Interviewer: What is the target, and where does the binder sit?

Designer: It is a zinc finger CGNR domain-containing protein from Pseudomonadota. The binder, a nanobody, sits on a largely helical site that also takes in strands and loops. All structures and binding outcomes here are computed estimates, and none has been measured.

Interviewer: The target sequence is: MKTNTLDDLALVGDNDALNMINTVVKIDGNLIDRWSSTEQLIYWLNKVAGIIVPDDLHSSSALLEKAKELREITRVLIQQKKEGHSLDIEPLNAFLHKASRWLNLEYDANQSLIVTHHYAKHSPEQVLAPLAEATAKLIAQEDFSLVKHCEHKDCVLWFYDKTKAHKRRWCSMKVCGNRHKVMKFRKKQATL

The starting nanobody is: DVQLVESGGGSVQAGGSLRLSCAASGKTSSIKLMGWFRQAPGKEREGVAAGYRYSDFTYYADSVKGRFTVSLDNAENTVYLQMNSLKPEDTALYYCAASSSYPYAPLDPSKMDYWGQGTQVTVSS

Folding the sequences together gives this model.
Amino acid sequence: MKTNTLDDLALVGDNDALNMINTVVKIDGNLIDRWSSTEQLIYWLNKVAGIIVPDDLHSSSALLEKAKELREITRVLIQQKKEGHSLDIEPLNAFLHKASRWLNLEYDANQSLIVTHHYAKHSPEQVLAPLAEATAKLIAQEDFSLVKHCEHKDCVLWFYDKTKAHKRRWCSMKVCGNRHKVMKFRKKQATL
Amino acid sequence: DVQLVESGGGSVQAGGSLRLSCAASGKTSSIKLMGWFRQAPGKEREGVAAGYRYSDFTYYADSVKGRFTVSLDNAENTVYLQMNSLKPEDTALYYCAASSSYPYAPLDPSKMDYWGQGTQVTVSS
């Protein structure tokens, strides 16, 4: 359950900022941080966020520290917006202000022209800039009625509901949807 | 400026419970995290439990997980610590603390900007 469940949950947010805050999961009542080391963070950045970390930052404790800081900034902003509170935007802006980026006009593999975004990666904040920008876009530009918390009481995960009916209840049917079915079955047995 | 006032300390037998509270006043809009720290005689101050305001996530020292529960009342600028199944090694001066930032290590005393005066908790065997 543990390893396969964590792999199954890596992308359930359907949004880069939500996938980032979902790197903390609740298993058997305990919070588990998938970013357990700089190595695990770099793996996640590459495989989930599509961010390649320069070699000189691979042993950096500062990268891990800044990533966890950005994750908490993002979690608080999402919760503030869902609950209708004033948004504490200045910590996110501090990350955004350190970004350095440019656009390239490039040919893709099919020889079609595309515009690509490039980021300087000389510091932890610059490496994380695409995630800070994803947070800003989620907060400012997305329909926040579709930003949802998983309805299972023992789950901490968030997702963006991209379904056509907009009635998604669970981070994953495979995990929390099945937990609901099991709980419902046990409740029915208890009343018989 | 921010002032923090703790209450609820006292003496209790091992296995007992206590509930601490801490009210913040002053420029409370600057507070982003509140938490509890403790210092036993001859030891360094250590983090016990903390939470970010307007967040469901709470953080605990390994030694208190499952026994202590931190909670925040954001409207009243108050943080609570429910301490159950108390042990003699929990005996310490307990401090309320707050941060004006989002520290990556919310239980690190060096990341706190404001401190209360402390309230004594004594657990006898």

Numbering runs sequentially along each chain, with no antibody scheme. What does the swap Y104G do?

Designer: Tyr104, in the binder's CDR3 loop, lies against the target's Glu65 and Lys68. Replacing it is predicted to improve binding. Gly104 makes a backbone hydrogen bond to Glu65, perhaps because removing the ring lets the main chain approach the helix. This candidate becomes the reference, the design that further swaps are built on and compared with.

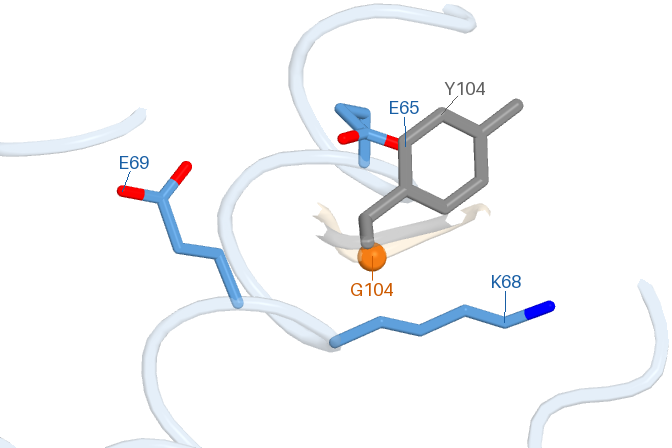
Y104G beside Glu65, Lys68 and Glu69, with the old side chain in gray, the new residue in orange and target residues in blue. Here and below, any dashes link polar atoms that lie close in one sampled model; some don't hold up in repeat predictions, and the text doesn't count them.

Interviewer: What about K32Q, in CDR1?

Designer: Lys32 rests against the target's Asp88 and forms a salt bridge with it. The swap is expected to hurt badly. Gln32 only grazes Asp88, the binder's Tyr102 stops packing there, and its Asp56 loses a backbone hydrogen bond to the target's Gln79. The positive charge probably anchors this region in a way a neutral amide cannot.

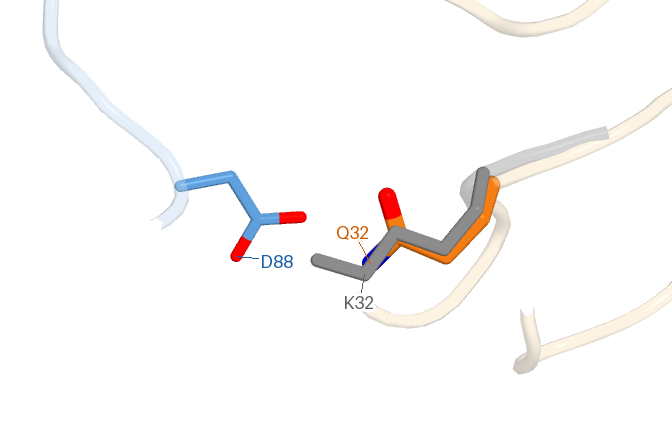
K32Q next to the target's Asp88.

Interviewer: And K32R?

Designer: It replaces the same lysine paired with Asp88, and is predicted to be beneficial. Arg32 forms salt bridges with the target's Asp88 and Glu90 and leans on Pro91, although the binder's Tyr102 again stops packing against Asp88. Arginine keeps the charge and spreads it over a broader, longer-reaching group, which plausibly suits this acidic patch. The reference is now K32R+Y104G.

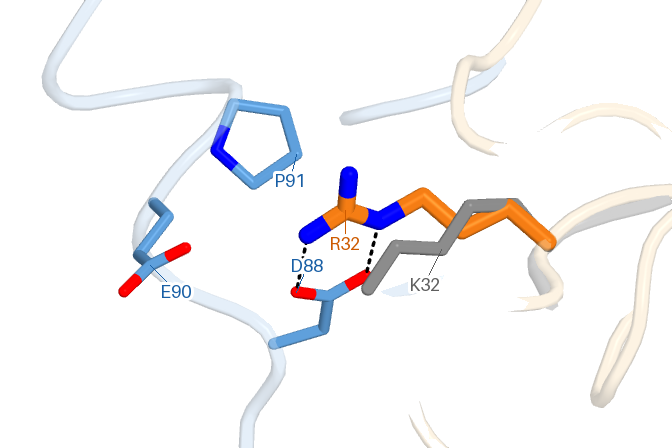
K32R with the target's Asp88, Glu90 and Pro91.

Interviewer: How does K111R fare?

Designer: Lys111, in CDR3, only brushes the target's Glu65. The swap is predicted to be neutral. Arg111 gains a salt bridge with Glu65, but the cost of shedding water and fixing a flexible side chain may cancel the attraction. Lysine stays.

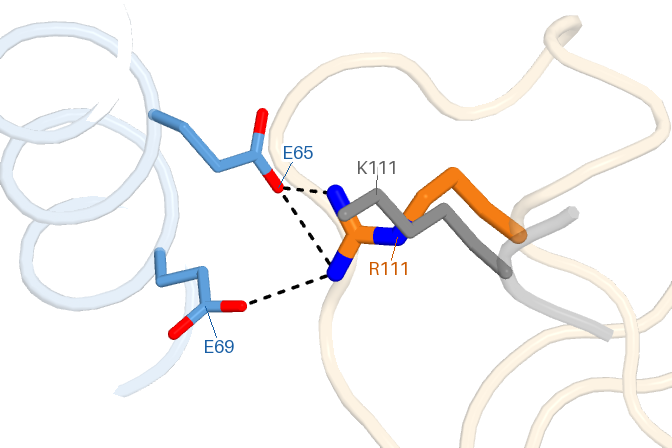
K111R near the target's Glu65 and Glu69.

Interviewer: What happens with A105G, in the same loop?

Designer: Ala105 hydrogen-bonds through its backbone to the target's Glu65. Glycine is predicted to be tolerated, with no gain. Gly105 keeps only a faint contact with Glu65, so that bond seems to contribute little. The reference keeps alanine.

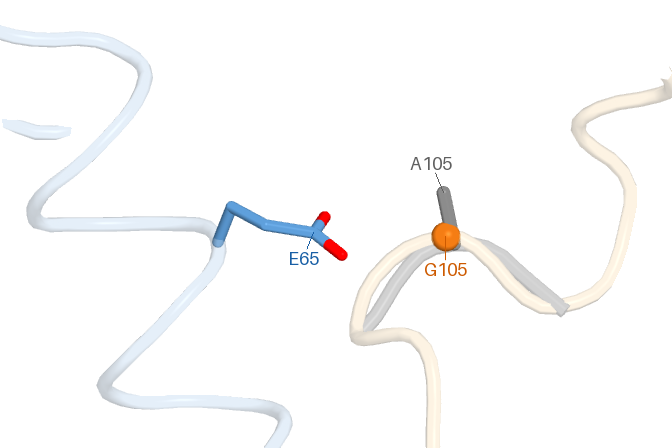
A105G beside the target's Glu65.

Interviewer: And Y102H?

Designer: Tyr102, also in CDR3, nestles against the target's Ile73, Val76 and Pro91 and hydrogen-bonds to Asp88. This candidate is less likely to bind, by the model. His102 touches Glu72, Ile73 and Pro91, but loses both Val76 and the hydrogen bond. The smaller ring probably cannot cover the hydrophobic patch and reach Asp88, so tyrosine remains.

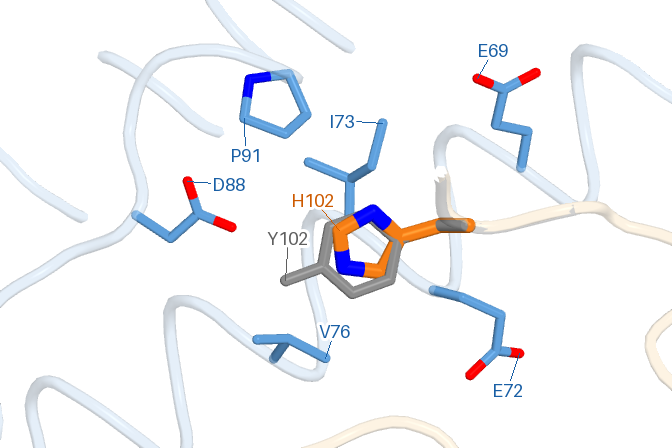
Y102H among the target's Glu72, Ile73, Val76, Asp88 and Pro91.

Interviewer: Over in CDR2, what does T58P do?

Designer: Thr58 has just a glancing contact with the target's Leu31. Proline is expected to neither help nor hurt. It is similarly peripheral, while the binder's Tyr59 gains packing against the target's Glu72. The backbone here apparently accepts proline's rigidity, but the swap is not carried forward.

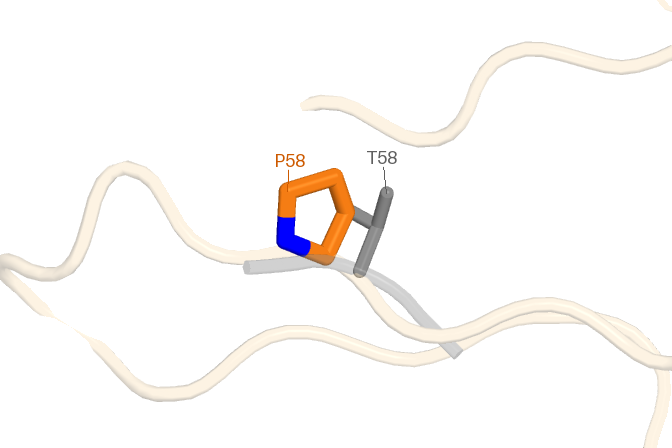
T58P, with no target residue close enough to be drawn.

Interviewer: What about Y52G?

Designer: In the reference, Tyr52 of CDR2 lies against the target's Glu72. Removing its side chain is predicted to impair binding. Gly52 has no stable target contact, and the binder's Tyr54 comes away from the target's Gln80 and His85. The binder's Ser55 gains a hydrogen bond to the target's Arg75, and its Tyr102 settles against Glu72, but these do not compensate. The ring may help hold CDR2 in place, and it stays.

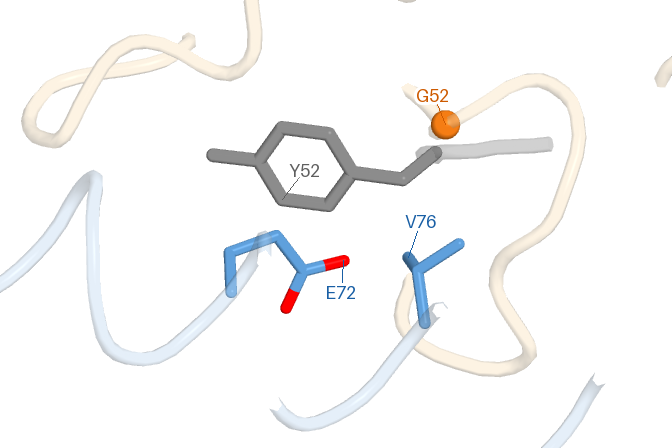
Y52G near the target's Glu72 and Val76.

Interviewer: How does F57E turn out?

Designer: Phe57, in CDR2, sits against the target's Val24, Arg75 and Val156. The swap is predicted to be severely damaging, and is dropped. The model finds no reliable placement for this candidate, so there are no new contacts to read. A carboxylate is probably costly to bury beside valines, even with an arginine nearby.

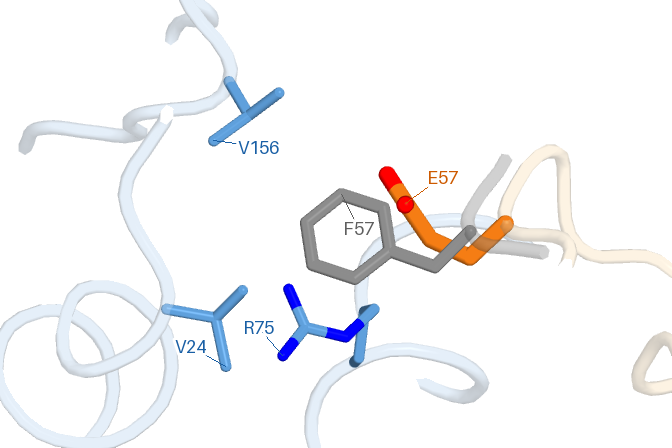
F57E with the target's Val24, Arg75 and Val156.

Interviewer: Back at position 52, what of Y52K?

Designer: Lysine replaces the ring that rests on the target's Glu72. This candidate is far less likely to bind, by the model, and is set aside. Its position on the target is uncertain, so contacts cannot explain the result. An opposite charge near Glu72 seems no substitute for the ring's shape.

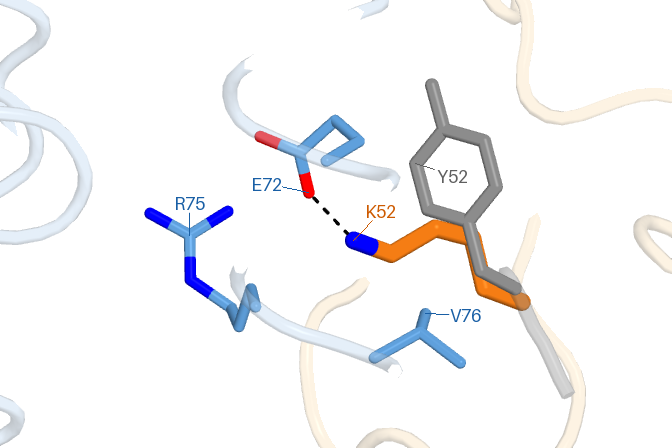
Y52K near the target's Glu72, Arg75 and Val76.

Interviewer: And Y52D?

Designer: The same tyrosine on Glu72 becomes a short acid. That is predicted to be strongly deleterious, and again no dependable complex emerges. Repulsion from Glu72 could contribute, but since glycine and lysine also fall short, loss of the ring is the likelier common cause. Tyr52 is retained.

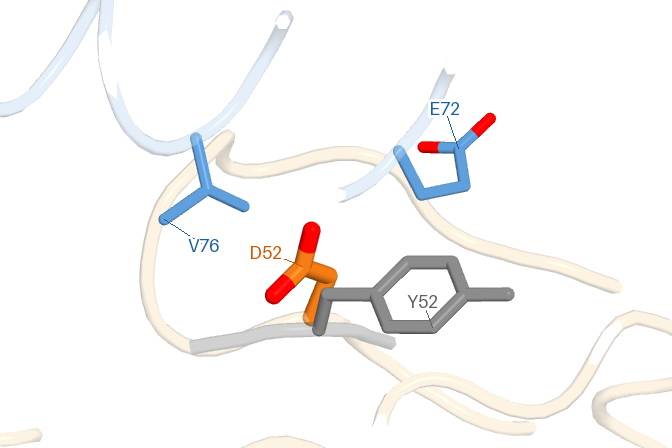
Y52D laid onto the earlier design's pose, beside the target's Glu72 and Val76.

Interviewer: What does G104Q do in CDR3?

Designer: Gly104 has its backbone hydrogen bond to the target's Glu65. Glutamine is expected to hurt a great deal. It packs against the target's Glu65 and Lys68, and the binder's Lys111 gains a salt bridge with Glu65, but the backbone bond is gone. As with the original tyrosine, a side chain may keep the loop from settling close. Glycine stays.

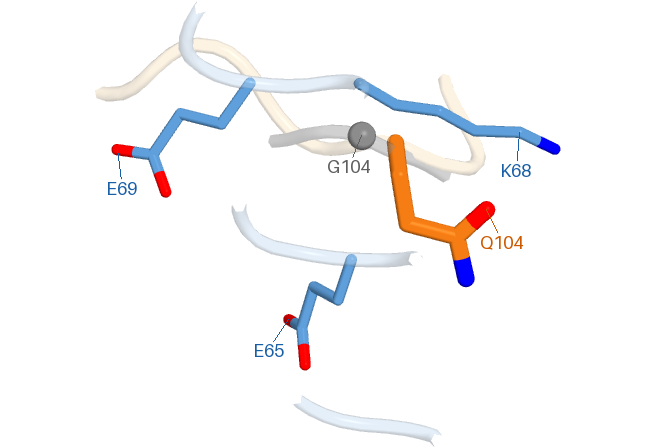
G104Q beside the target's Glu65, Lys68 and Glu69.

Interviewer: How about G104E?

Designer: Starting from that same glycine bonded to Glu65, the swap is predicted to impair binding sharply, and is not kept. Glu104 presses against the target's Glu65 and Lys68, bringing its negative charge close to that of Glu65. Repulsion probably adds to the loss of the backbone fit.

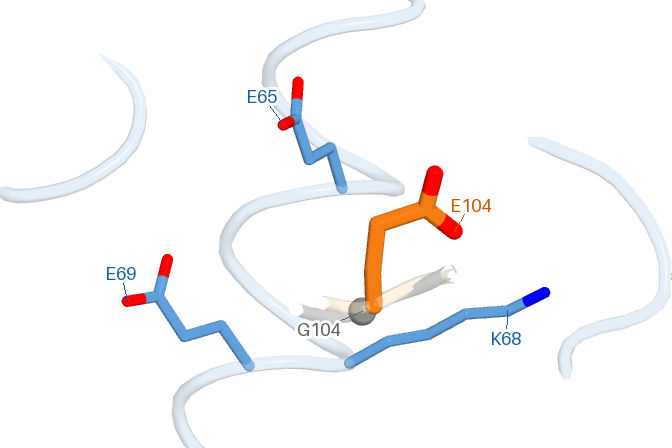
G104E with the target's Glu65, Lys68 and Glu69.

Interviewer: And G104R?

Designer: This puts a positive side chain where glycine's backbone meets the target's Glu65. It is predicted to be highly damaging, so the reference stands. The model cannot place the candidate with confidence, leaving no contacts to interpret. With aromatic, amide, acidic and basic side chains all behind glycine, space or backbone shape likely matters more than charge.

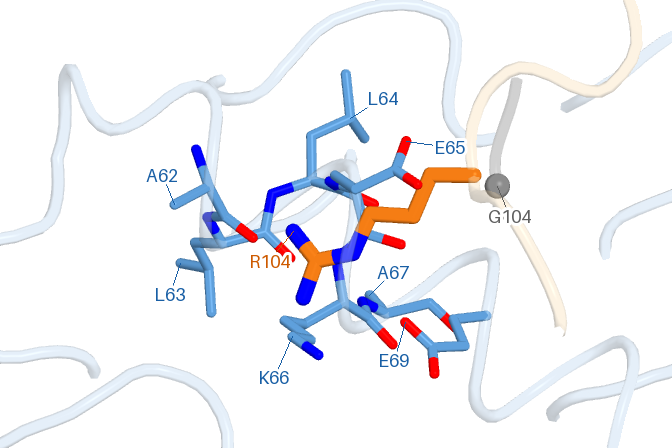
G104R laid onto the earlier design's pose, near target residues including Leu64, Glu65, Lys66 and Glu69.

Interviewer: What happens with F57V?

Designer: Phe57 contacts the target's Val24, Arg75 and Val156. Valine is predicted to be advantageous, and joins the reference. It keeps Arg75 and Val156 and trades Val24 for Leu31. The binder's Asp56 now lies against the target's Gln79 and hydrogen-bonds to His149, while the binder's Tyr59 gains packing on the target's Glu72. A smaller side chain that is still nonpolar may let CDR2 seat more closely.

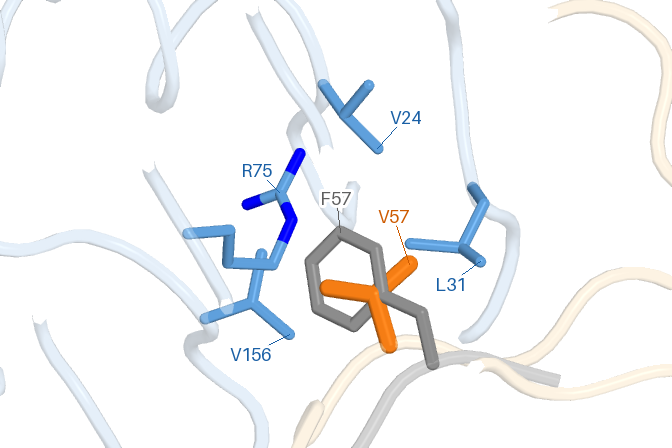
F57V among the target's Val24, Leu31, Arg75 and Val156.

Interviewer: Which design comes out best overall?

Designer: K32R+F57V+Y104G. By the model, it is far more likely to bind than the starting nanobody, and its interface is predicted with confidence.

Its sequence is: DVQLVESGGGSVQAGGSLRLSCAASGKTSSIRLMGWFRQAPGKEREGVAAGYRYSDVTYYADSVKGRFTVSLDNAENTVYLQMNSLKPEDTALYYCAASSSYPGAPLDPSKMDYWGQGTQVTVSS

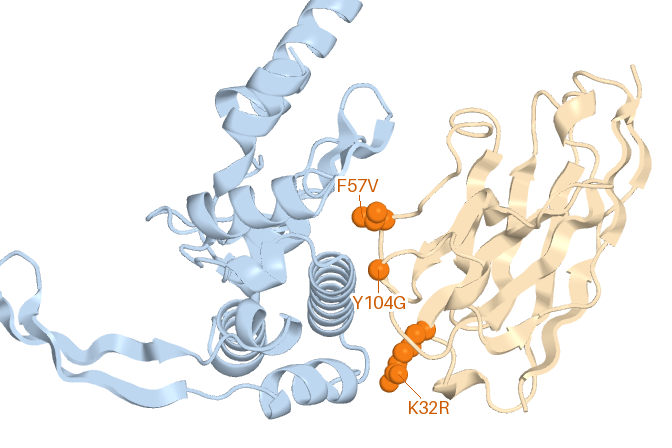
The whole final complex, with the target in pale blue, the binder in pale orange and side chains that differ from the start as orange spheres.

Interviewer: So what does this target want from a binder?

Designer: In CDR1, the predictions favor a positive charge at position 32, preferably arginine, which in the final complex pairs with the target's Asp88 and rests on Pro91. In CDR3, they favor Tyr102, covering the target's Ile73, Val76 and Pro91 while hydrogen-bonding to Asp88, and Gly104, whose backbone meets the target's Glu65.

In CDR2, they favor tyrosine at 52 against the target's Glu72, and a compact hydrophobic residue such as valine at 57 against the target's Leu31, Arg75 and Val156. The binder's Tyr54, Asp56 and Tyr59 complete the modelled interface, though no swap tests them directly.

The predictions argue against removing the charge at 32, shrinking the ring at 102, putting glycine or a charge at 52, placing an acid at 57, or adding bulk at 104. The swaps at 58, 105 and 111 make little predicted difference. An opposite charge nearby on the target is not enough to justify a swap, because the side chain also has to fit.